Interviewer: The target is a Flavobacteriales nucleotide pyrophosphohydrolase: MDKKKILQLILEERQKQDEKWGEQNHNIYKWLAILGEEVGEVNKAVLEDNYKDVIDELVQIGAVTVAMIESLERNRK

The starting antibody Fv is: VH: EVTLKESGPALVKPTQTLTLTCTFSGFDDDTDKVKDGWIRQPPGKALEWLANIDHEDDKFYNPSLKNRLTISKDTSKNQVVLTMTNMDPVDTATYYCARSSVVEGSVWGQGTMVTVSS VL: DIQMTQSPSSLSASVGDRVTITCLASEDIFELLAWYQQKPGKAPKLLIYAADDLGSGVPSRFSGSGSGTDYTLTISSLQPEDFATYYCQQDYRIPLTFGGGTKVEIK

Modelled complex:
Amino acid sequence: MDKKKILQLILEERQKQDEKWGEQNHNIYKWLAILGEEVGEVNKAVLEDNYKDVIDELVQIGAVTVAMIESLERNRK
Amino acid sequence: EVTLKESGPALVKPTQTLTLTCTFSGFDDDTDKVKDGWIRQPPGKALEWLANIDHEDDKFYNPSLKNRLTISKDTSKNQVVLTMTNMDPVDTATYYCARSSVVEGSVWGQGTMVTVSS
Amino acid sequence: DIQMTQSPSSLSASVGDRVTITCLASEDIFELLAWYQQKPGKAPKLLIYAADDLGSGVPSRFSGSGSGTDYTLTISSLQPEDFATYYCQQDYRIPLTFGGGTKVEIK
């Protein structure tokens, strides 16, 4: 799977987030907590030797990162 | 390689509920991040997406038909089911099921023609 | 909703010709675009996905290109079996939408 496909998976997940939850606006501290939770899911998948879940959770981290950047840009003072 | 086959009634009366079943058979290397869904095509007209269900059981519907559609899957039977309520003659179309992913593209069934008439 | 505009709506070409079909999205779809071939009475068949990836078993004379809002399907050397209608589809935002189709007729 090349770089383009990886970015397309992240984008697909990012769009899914909007369809499920709508526009998300959080302060930086809440966003960092959300990101930390996703890192925890990666760690769990690694400990369970589940490589598909590792890739899935890394895609989630990417999608959360995109959402975080979008949210911070919308709310720039 | 996976094969999809649609099944359901060929003729439905107006106001009735249509139930279509897509049965998956054969081998699929990776079902992670796949979406299974339904598309229809009225005779001589463009394709119209109806609904998707993904591997996490999240469901997405065409907003113009949202109140009429329900999609579900039964992984024990390798089936995806579409229910469409209050059928009307304008809903006459060929209905296709398809499986898609960003990684491998899509595979379609052969379609099933549904006629809505008194 | 993202509108997908295909052009031309129909074309006639000779065997061996290079054919191009274009698809314009009303907004950026980030290369989440597929091309389908459909023959009369048959299901659509995937040709190209992710804008430029060749579908399984699809002849190499088919290729896709583009980015942003502008996408192109190219048939490098038209064959008799390529008589069909071609559709683009965006897979970026629901509702997923298709182009109106391009009918390719062989002279």
């Amino acid at each position: 799977m090349d770089k383009k496909k990886i970015l397309q998976l992240i984008l697909e997940e990012r769009q899914k987030q909007d369809e499920k939850w709508g526009e998300q606006n959080h302060n930086i501290y809440k966003w960092l907590a959300i990101l930390g939770e996703e890192v925890g899911e990666v760690n769990k998948a690694v400990l369970e030797d589940n490589y598909k879940d590792v890739i899935d959770e890394l895609v989630q981290i990417g999608a959360v990162t995109v959402a975080m950047i979008e949210s911070l840009e919308r709310n720039r003072k | 390689e996976v094969t999809l086959k649609e099944s359901g009634p060929a003729l439905v009366k107006p106001t009735q509920t249509l139930t279509l079943t897509c049965t998956f058979s054969g081998f699929d290397d990776d079902t992670d991040k796949v979406k299974d869904g339904w598309i229809r095509q009225p005779p001589g007209k463009a394709l119209e997406w109806l609904a998707n269900i993904d591997h996490e059981d999240d469901k997405f519907y065409n907003p113009s038909l949202k109140n009429r559609l329900t999609i579900s899957k039964d992984t024990s039977k390798n089936q995806v089911v579409l229910t469409m309520t209050n059928m009307d003659p304008v809903d006459t179309a060929t209905y296709y099921c398809a499986r898609s992913s960003v990684v491998e593209g899509s595979v379609w069934g052969q379609g099933t023609m549904v006629t809505v008439s008194s | 909703d993202i509108q997908m505009t295909q052009s031309p709506s129909s074309l006639s070409a000779s065997v061996g010709d290079r054919v191009t079909i274009t698809c314009l999205a009303s907004e950026d779809i980030f290369e989440l675009l597929a091309w389908y071939q459909q023959k009369p009475g048959k299901a659509p068949k995937l040709l190209i996905y992710a804008a430029d990836d060749l579908g399984s078993g699809v002849p190499s004379r088919f290729s896709g290109s583009g980015s942003g809002t502008d996408y192109t399907l190219t048939i490098s050397s038209l064959q008799p079996e390529d008589f069909a209608t071609y559709y683009c589809q965006q897979d970026y935002r629901i509702p997923l939408t298709f182009g109106g189709g391009t009918k390719v007729e062989i002279k």

Where do they meet?

Designer: On a mostly helical, highly charged target surface, where Leu9 and Leu11 lie among lysines, glutamines and acidic residues. All structures and binding changes here are computed, not measured. Numbering is sequential along each chain. Antibody residues carry VH or VL, and unlabelled residues are the target's. Each trial modifies the parent, the best design so far.

Interviewer: In what direction, if any, would VH valine 102 to serine move binding?

Designer: Downward, by prediction. This CDR-H3 valine rests against target Gln8, and with serine no reliable bound arrangement emerges. A small polar group may be a poor substitute for that packing.

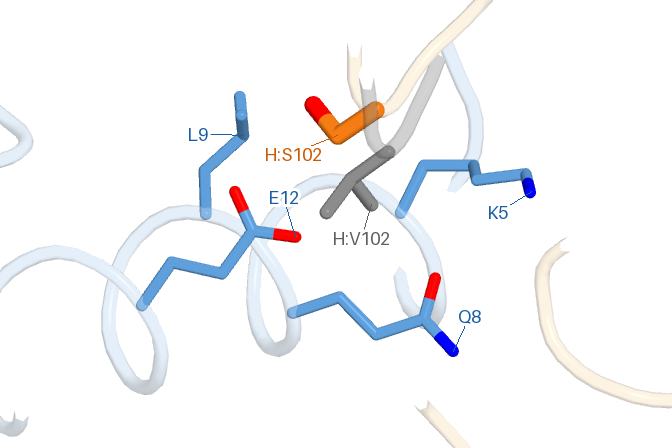
VH valine 102 to serine near target Gln8 and Leu9, with the old side chain gray, the new orange and target residues blue. Throughout, dashed lines are the polar contacts of just the one model drawn; a bond that most other predictions lack is treated as absent in the text.

Interviewer: Does VH lysine 33 to arginine, with VL aspartate 53 to tyrosine, make a poorer binder than the parent?

Designer: No, a better predicted binder, and both carry forward. In CDR-H1, lysine lies against target Leu9 and Asp56, whereas arginine's broad charged tip forms salt bridges with Glu12, Glu13 and Asp56. The CDR-L2 tyrosine trades a salt bridge to Lys5 for packing along Asp2, Lys4 and Lys5 and a hydrogen bond to Asp2. Either mutation could be responsible.

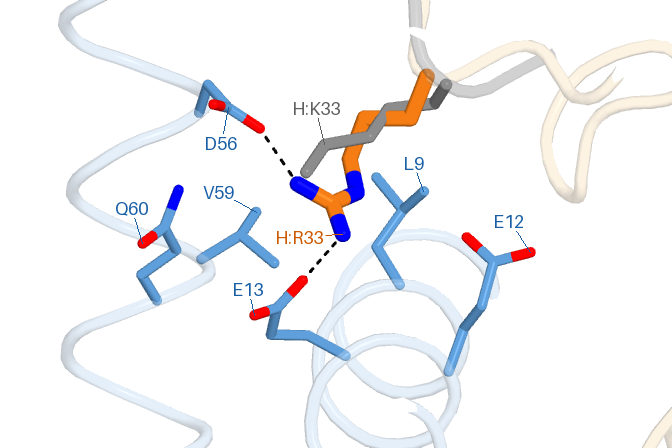
VH lysine 33 to arginine, near target Glu12, Glu13 and Asp56.

Interviewer: Is VH valine 102 to phenylalanine, plus VH valine 103 to glutamine, expected to enhance or reduce affinity?

Designer: Expected to reduce it. Phenylalanine reaches target Lys5 but leaves Glu12, which also loses its bridge to VH Arg33. Glutamine exchanges Leu9 for Met1. The larger pair may fit the helix less well.

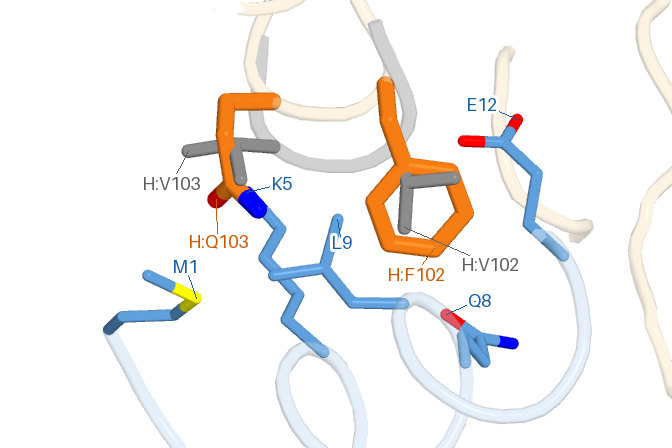
VH valine 102 to phenylalanine and valine 103 to glutamine, near target Met1, Lys5 and Leu9.

Interviewer: Is VL phenylalanine 30 to isoleucine, with VL alanine 50 to serine, an improvement or a regression?

Designer: A predicted regression. Isoleucine still touches target Leu11, and serine adds a hydrogen bond to Gln8, so the local contacts don't explain it. Farther off, VH His55 loses Asp56 and VH Val103 loses Leu9.

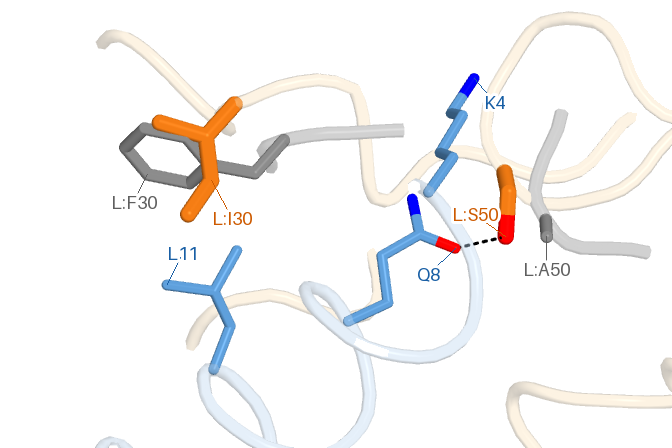
VL alanine 50 to serine and phenylalanine 30 to isoleucine, near target Lys4, Gln8 and Leu11.

Interviewer: Does VH arginine 33 to serine, with VL tyrosine 53 to arginine, weaken or strengthen binding?

Designer: It greatly weakens predicted binding, leaving no dependable model of the complex. Serine presumably cannot replace the bridges to the target's acids, while the new arginine would face positively charged Lys4 and Lys5.

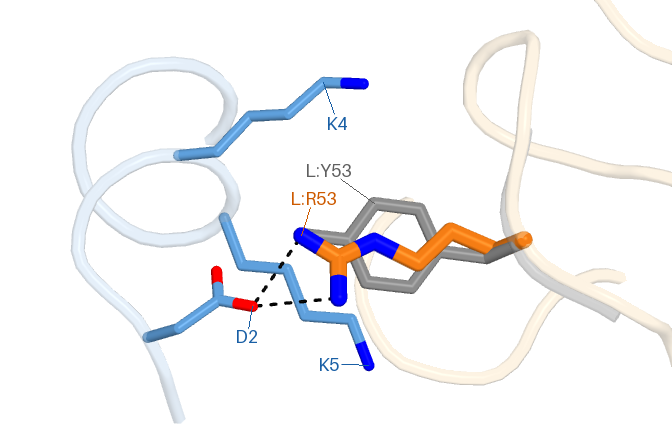
VL tyrosine 53 to arginine, near target Asp2, Lys4 and Lys5.

Interviewer: Take VH glutamate 56 to asparagine, VH valine 102 to glutamine and VL isoleucine 94 to tyrosine. Does that variant gain or lose affinity?

Designer: It loses predicted affinity. Asparagine gives up a salt bridge to target Lys16, glutamine keeps only Leu9, and tyrosine meets Glu19 as isoleucine does. VH Arg33 and VH Lys35 both lose their bridges to Glu12, which may contribute.

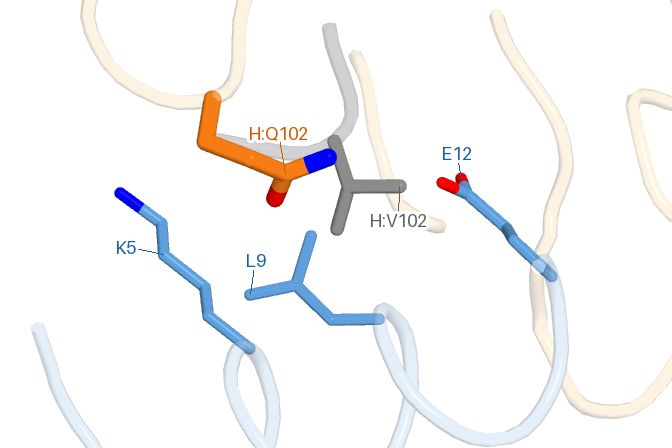
VH valine 102 to glutamine, near target Leu9 and Glu12, with the parent overlaid on the new pose.

Interviewer: Which way would VH aspartate 30 to tryptophan, with VH glutamate 56 to tyrosine, move binding?

Designer: The prediction stays about level, so the parent remains. Tryptophan finds no lasting partner where aspartate grazes target Lys52. Tyrosine removes a negative charge near Glu13 and Asp56 but forfeits the Lys16 bridge, effects that may cancel.

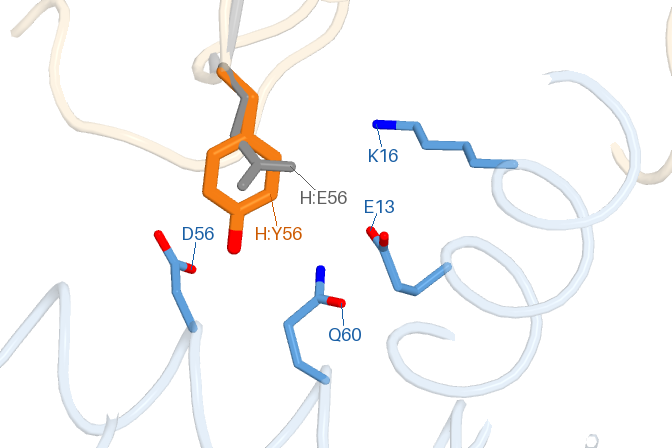
VH glutamate 56 to tyrosine, near target Glu13, Lys16 and Asp56.

Interviewer: Is a variant with VH valine 102 to leucine, VL phenylalanine 30 to leucine and VL glutamate 31 to serine a poorer binder?

Designer: Yes, poorer in the model. Both leucines keep their predecessors' partners, but serine drops the salt bridge to target Lys4, and VH Arg33 loses Glu12. Lost charge pairing is a plausible cause.

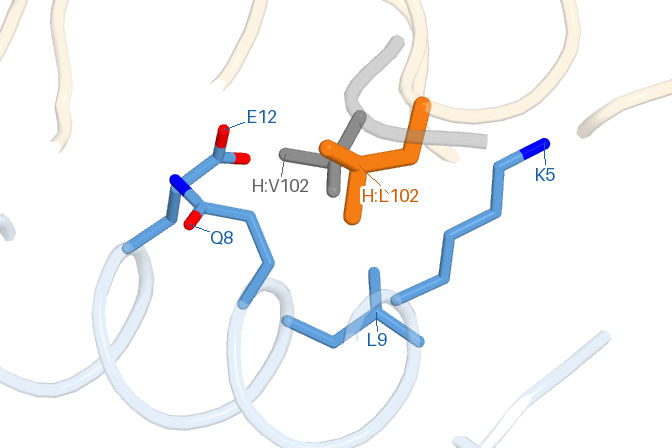
VH valine 102 to leucine, near target Gln8, Leu9 and Glu12.

Interviewer: Should VH phenylalanine 60 to threonine enhance or reduce affinity?

Designer: It is expected to reduce it. The CDR-H2 ring lies across target Lys16, Glu19 and Lys20, while threonine only brushes Glu19. Those long side chains offer nonpolar stems that threonine is probably too short to cover.

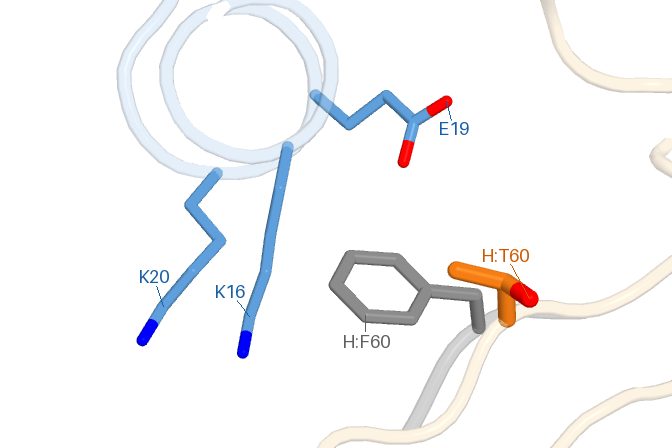
VH phenylalanine 60 to threonine, near target Lys16, Glu19 and Lys20.

Interviewer: What about VH histidine 55 to tryptophan, VL arginine 93 to lysine and VL isoleucine 94 to threonine: improvement or regression?

Designer: A predicted improvement, and this becomes the parent. Tryptophan swaps a hydrogen bond to target Asp56 for packing against Glu12 and Lys16. In CDR-L3, lysine settles against Gln15, which arginine only skims, and threonine adds side-chain and backbone hydrogen bonds to Glu19. The credit cannot be divided among them.

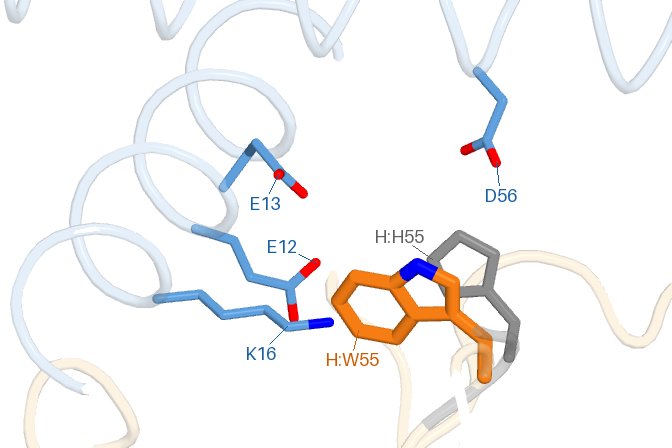
VH histidine 55 to tryptophan, near target Glu12, Lys16 and Asp56.

Interviewer: Do VH arginine 33 to leucine, VH aspartate 54 to asparagine and VL tyrosine 92 to glutamate weaken or strengthen binding?

Designer: They sharply weaken computed binding, and the antibody's placement becomes uncertain. The VH mutations remove charges that pair with target Glu13, Asp56 and Lys16. The VL mutation removes a tyrosine that covers Leu11 and hydrogen-bonds to Gln15.

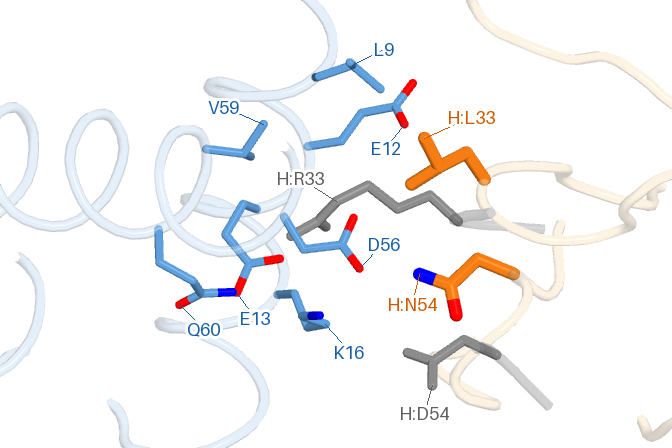
VH arginine 33 to leucine and aspartate 54 to asparagine, near target Glu13, Lys16 and Asp56.

Interviewer: Explain whether VH arginine 33 to lysine, with VL tyrosine 49 to serine, gains or loses affinity.

Designer: It loses a great deal of predicted affinity. Lysine keeps the bridge to target Glu13 but misses Asp56 and Val59, suggesting that charge alone cannot reproduce arginine's contacts. Serine, in the framework, loses tyrosine's packing and hydrogen bond with Lys5, which could matter as much.

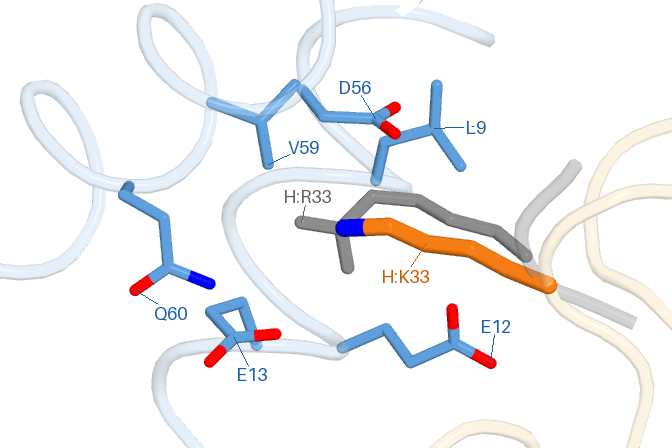
VH arginine 33 to lysine, near target Glu13, Asp56 and Val59.

Interviewer: In what direction would VH lysine 35 to asparagine, VH valine 102 to serine and VL tyrosine 53 to tryptophan move binding?

Designer: Steeply downward in the model, with no trustworthy structure to inspect. The mutations remove the charge paired with target Glu12, the valine against Gln8 and the tyrosine bonded to Asp2. Only the serine is already unfavorable on its own.

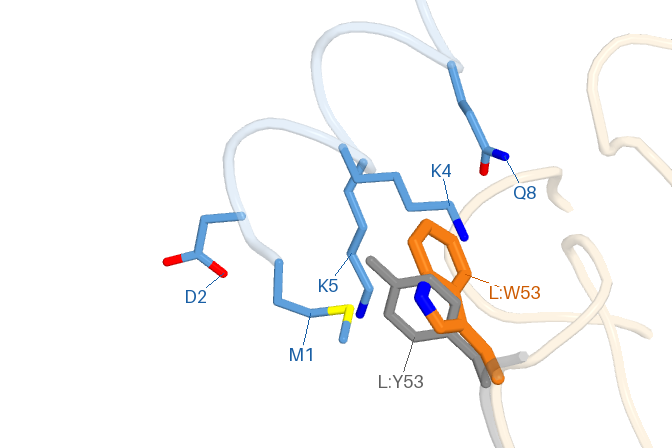
VL tyrosine 53 to tryptophan, near target Asp2, Lys4 and Lys5.

Interviewer: Does VH aspartate 32 to valine give a poorer binder?

Designer: No, a roughly equivalent one by prediction, and it is not kept. Aspartate hardly reaches target Lys52, while valine nestles against Leu9, Lys52 and Ile55. Extra contact need not bring a benefit.

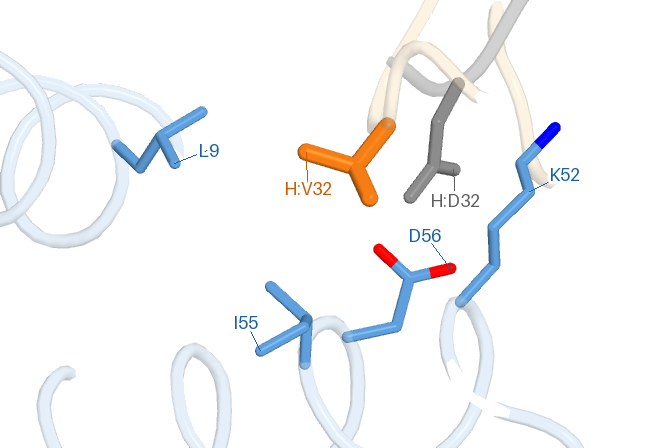
VH aspartate 32 to valine, near target Leu9, Lys52 and Ile55.

Interviewer: Is VL leucine 32 to arginine expected to be affinity-enhancing or affinity-reducing?

Designer: Expected to be enhancing, and it joins the parent. This CDR-L1 leucine simply leans on target Gln8. Arginine hydrogen-bonds to Gln8 and lies against Leu11, so its polar tip and long stem seem suited to this mixed patch.

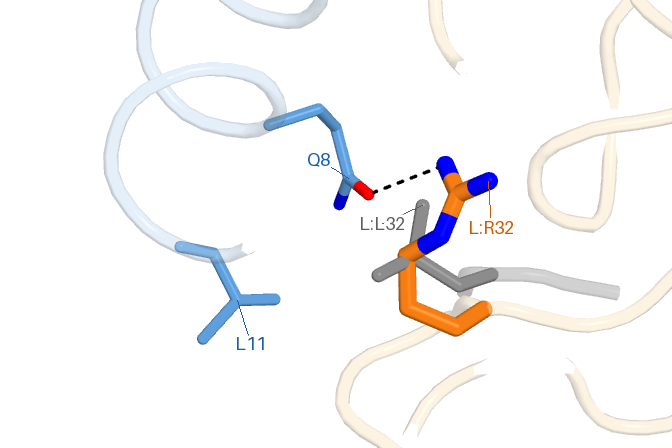
VL leucine 32 to arginine, near target Gln8 and Leu11.

Interviewer: Are VH phenylalanine 60 to glutamate, VH valine 103 to tryptophan and VL phenylalanine 30 to tryptophan together an improvement or a regression?

Designer: A large predicted regression. Glutamate abandons the packing against target Lys16 and puts negative charge beside Glu19. Both tryptophans keep the earlier contacts, and the VH one adds Ile6. Repulsion is a reasonable suspect, though added bulk may also cost.

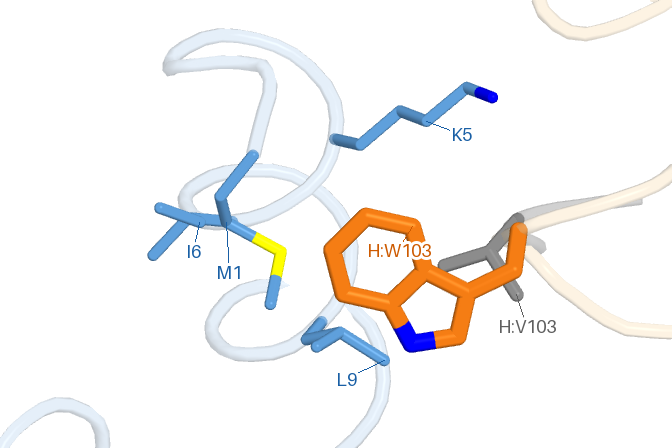
VH valine 103 to tryptophan, near target Lys5, Ile6 and Leu9.

Interviewer: Does VH valine 103 to serine weaken or strengthen binding?

Designer: Neither; predicted binding is about steady, and valine stays. Serine sheds packing against target Met1, Lys5 and Leu9 but preserves the backbone hydrogen bond to Lys5. A new bridge from VL Arg32 to Glu12 may compensate.

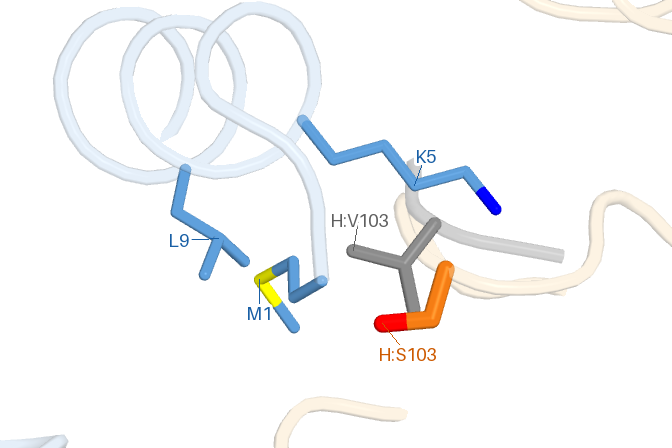
VH valine 103 to serine, near target Met1, Lys5 and Leu9.

Interviewer: With VH valine 102 to glutamate and VL phenylalanine 30 to methionine, does the antibody gain or lose affinity?

Designer: It loses modelled affinity. Glutamate leaves target Gln8 and sits near Glu12, probably repelling it, while neighboring VH Val103 loses packing against Lys5 and Leu9. Methionine retains phenylalanine's contacts.

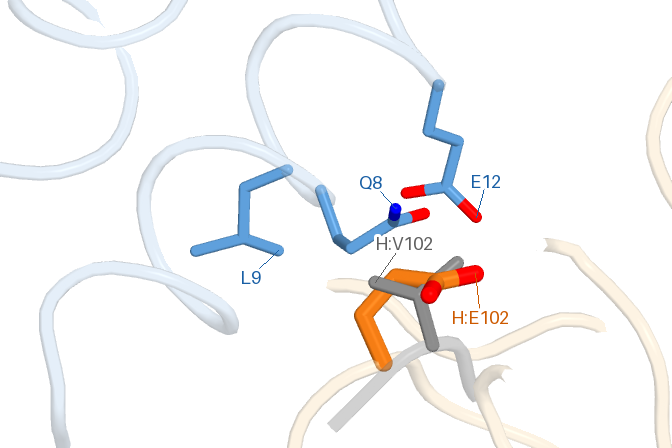
VH valine 102 to glutamate, near target Gln8, Leu9 and Glu12.

Interviewer: Which design ranks highest overall?

Designer: The one carrying VH Arg33 and Trp55 with VL Arg32, Tyr53, Lys93 and Thr94. It is predicted to bind far better than the start, with a confidently modelled interface: VH: EVTLKESGPALVKPTQTLTLTCTFSGFDDDTDRVKDGWIRQPPGKALEWLANIDWEDDKFYNPSLKNRLTISKDTSKNQVVLTMTNMDPVDTATYYCARSSVVEGSVWGQGTMVTVSS VL: DIQMTQSPSSLSASVGDRVTITCLASEDIFERLAWYQQKPGKAPKLLIYAADYLGSGVPSRFSGSGSGTDYTLTISSLQPEDFATYYCQQDYKTPLTFGGGTKVEIK

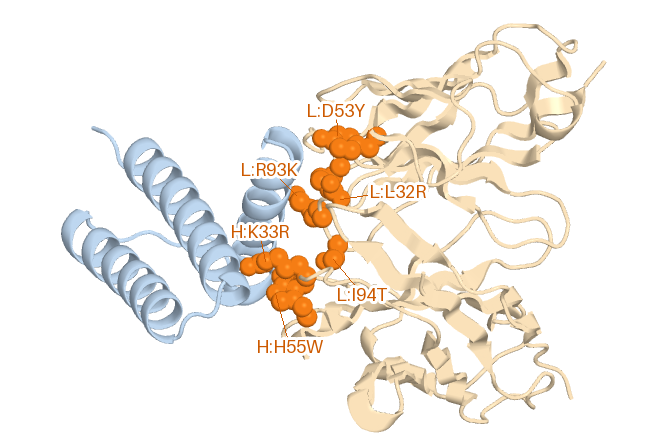
The whole complex, with the target pale blue, the antibody pale orange and side chains that differ from the start as orange spheres.

Interviewer: What does this target want from a binder?

Designer: The predictions favor matched charges: VH Arg33 and VH Lys35 facing the target's Glu12, Glu13 and Asp56 cluster, and acidic residues in CDR-H2 and at VL 31 and 52 facing its lysines. They favor compact, nonpolar valine at VH 102, arginine at VL 32 and an aromatic ring at VH 60, each supported by a single mutation. Support for VH Trp55, hydrogen-bonding VL Thr94 and the tyrosines at VL 49, 53 and 92 comes only from combinations.

VH 32 and VH 103 appear more tolerant. The predictions argue against replacing VH Val102, stripping out well-packed rings or the charge at VH 33, and placing like charges beside target Lys4, Lys5, Glu12 or Glu19.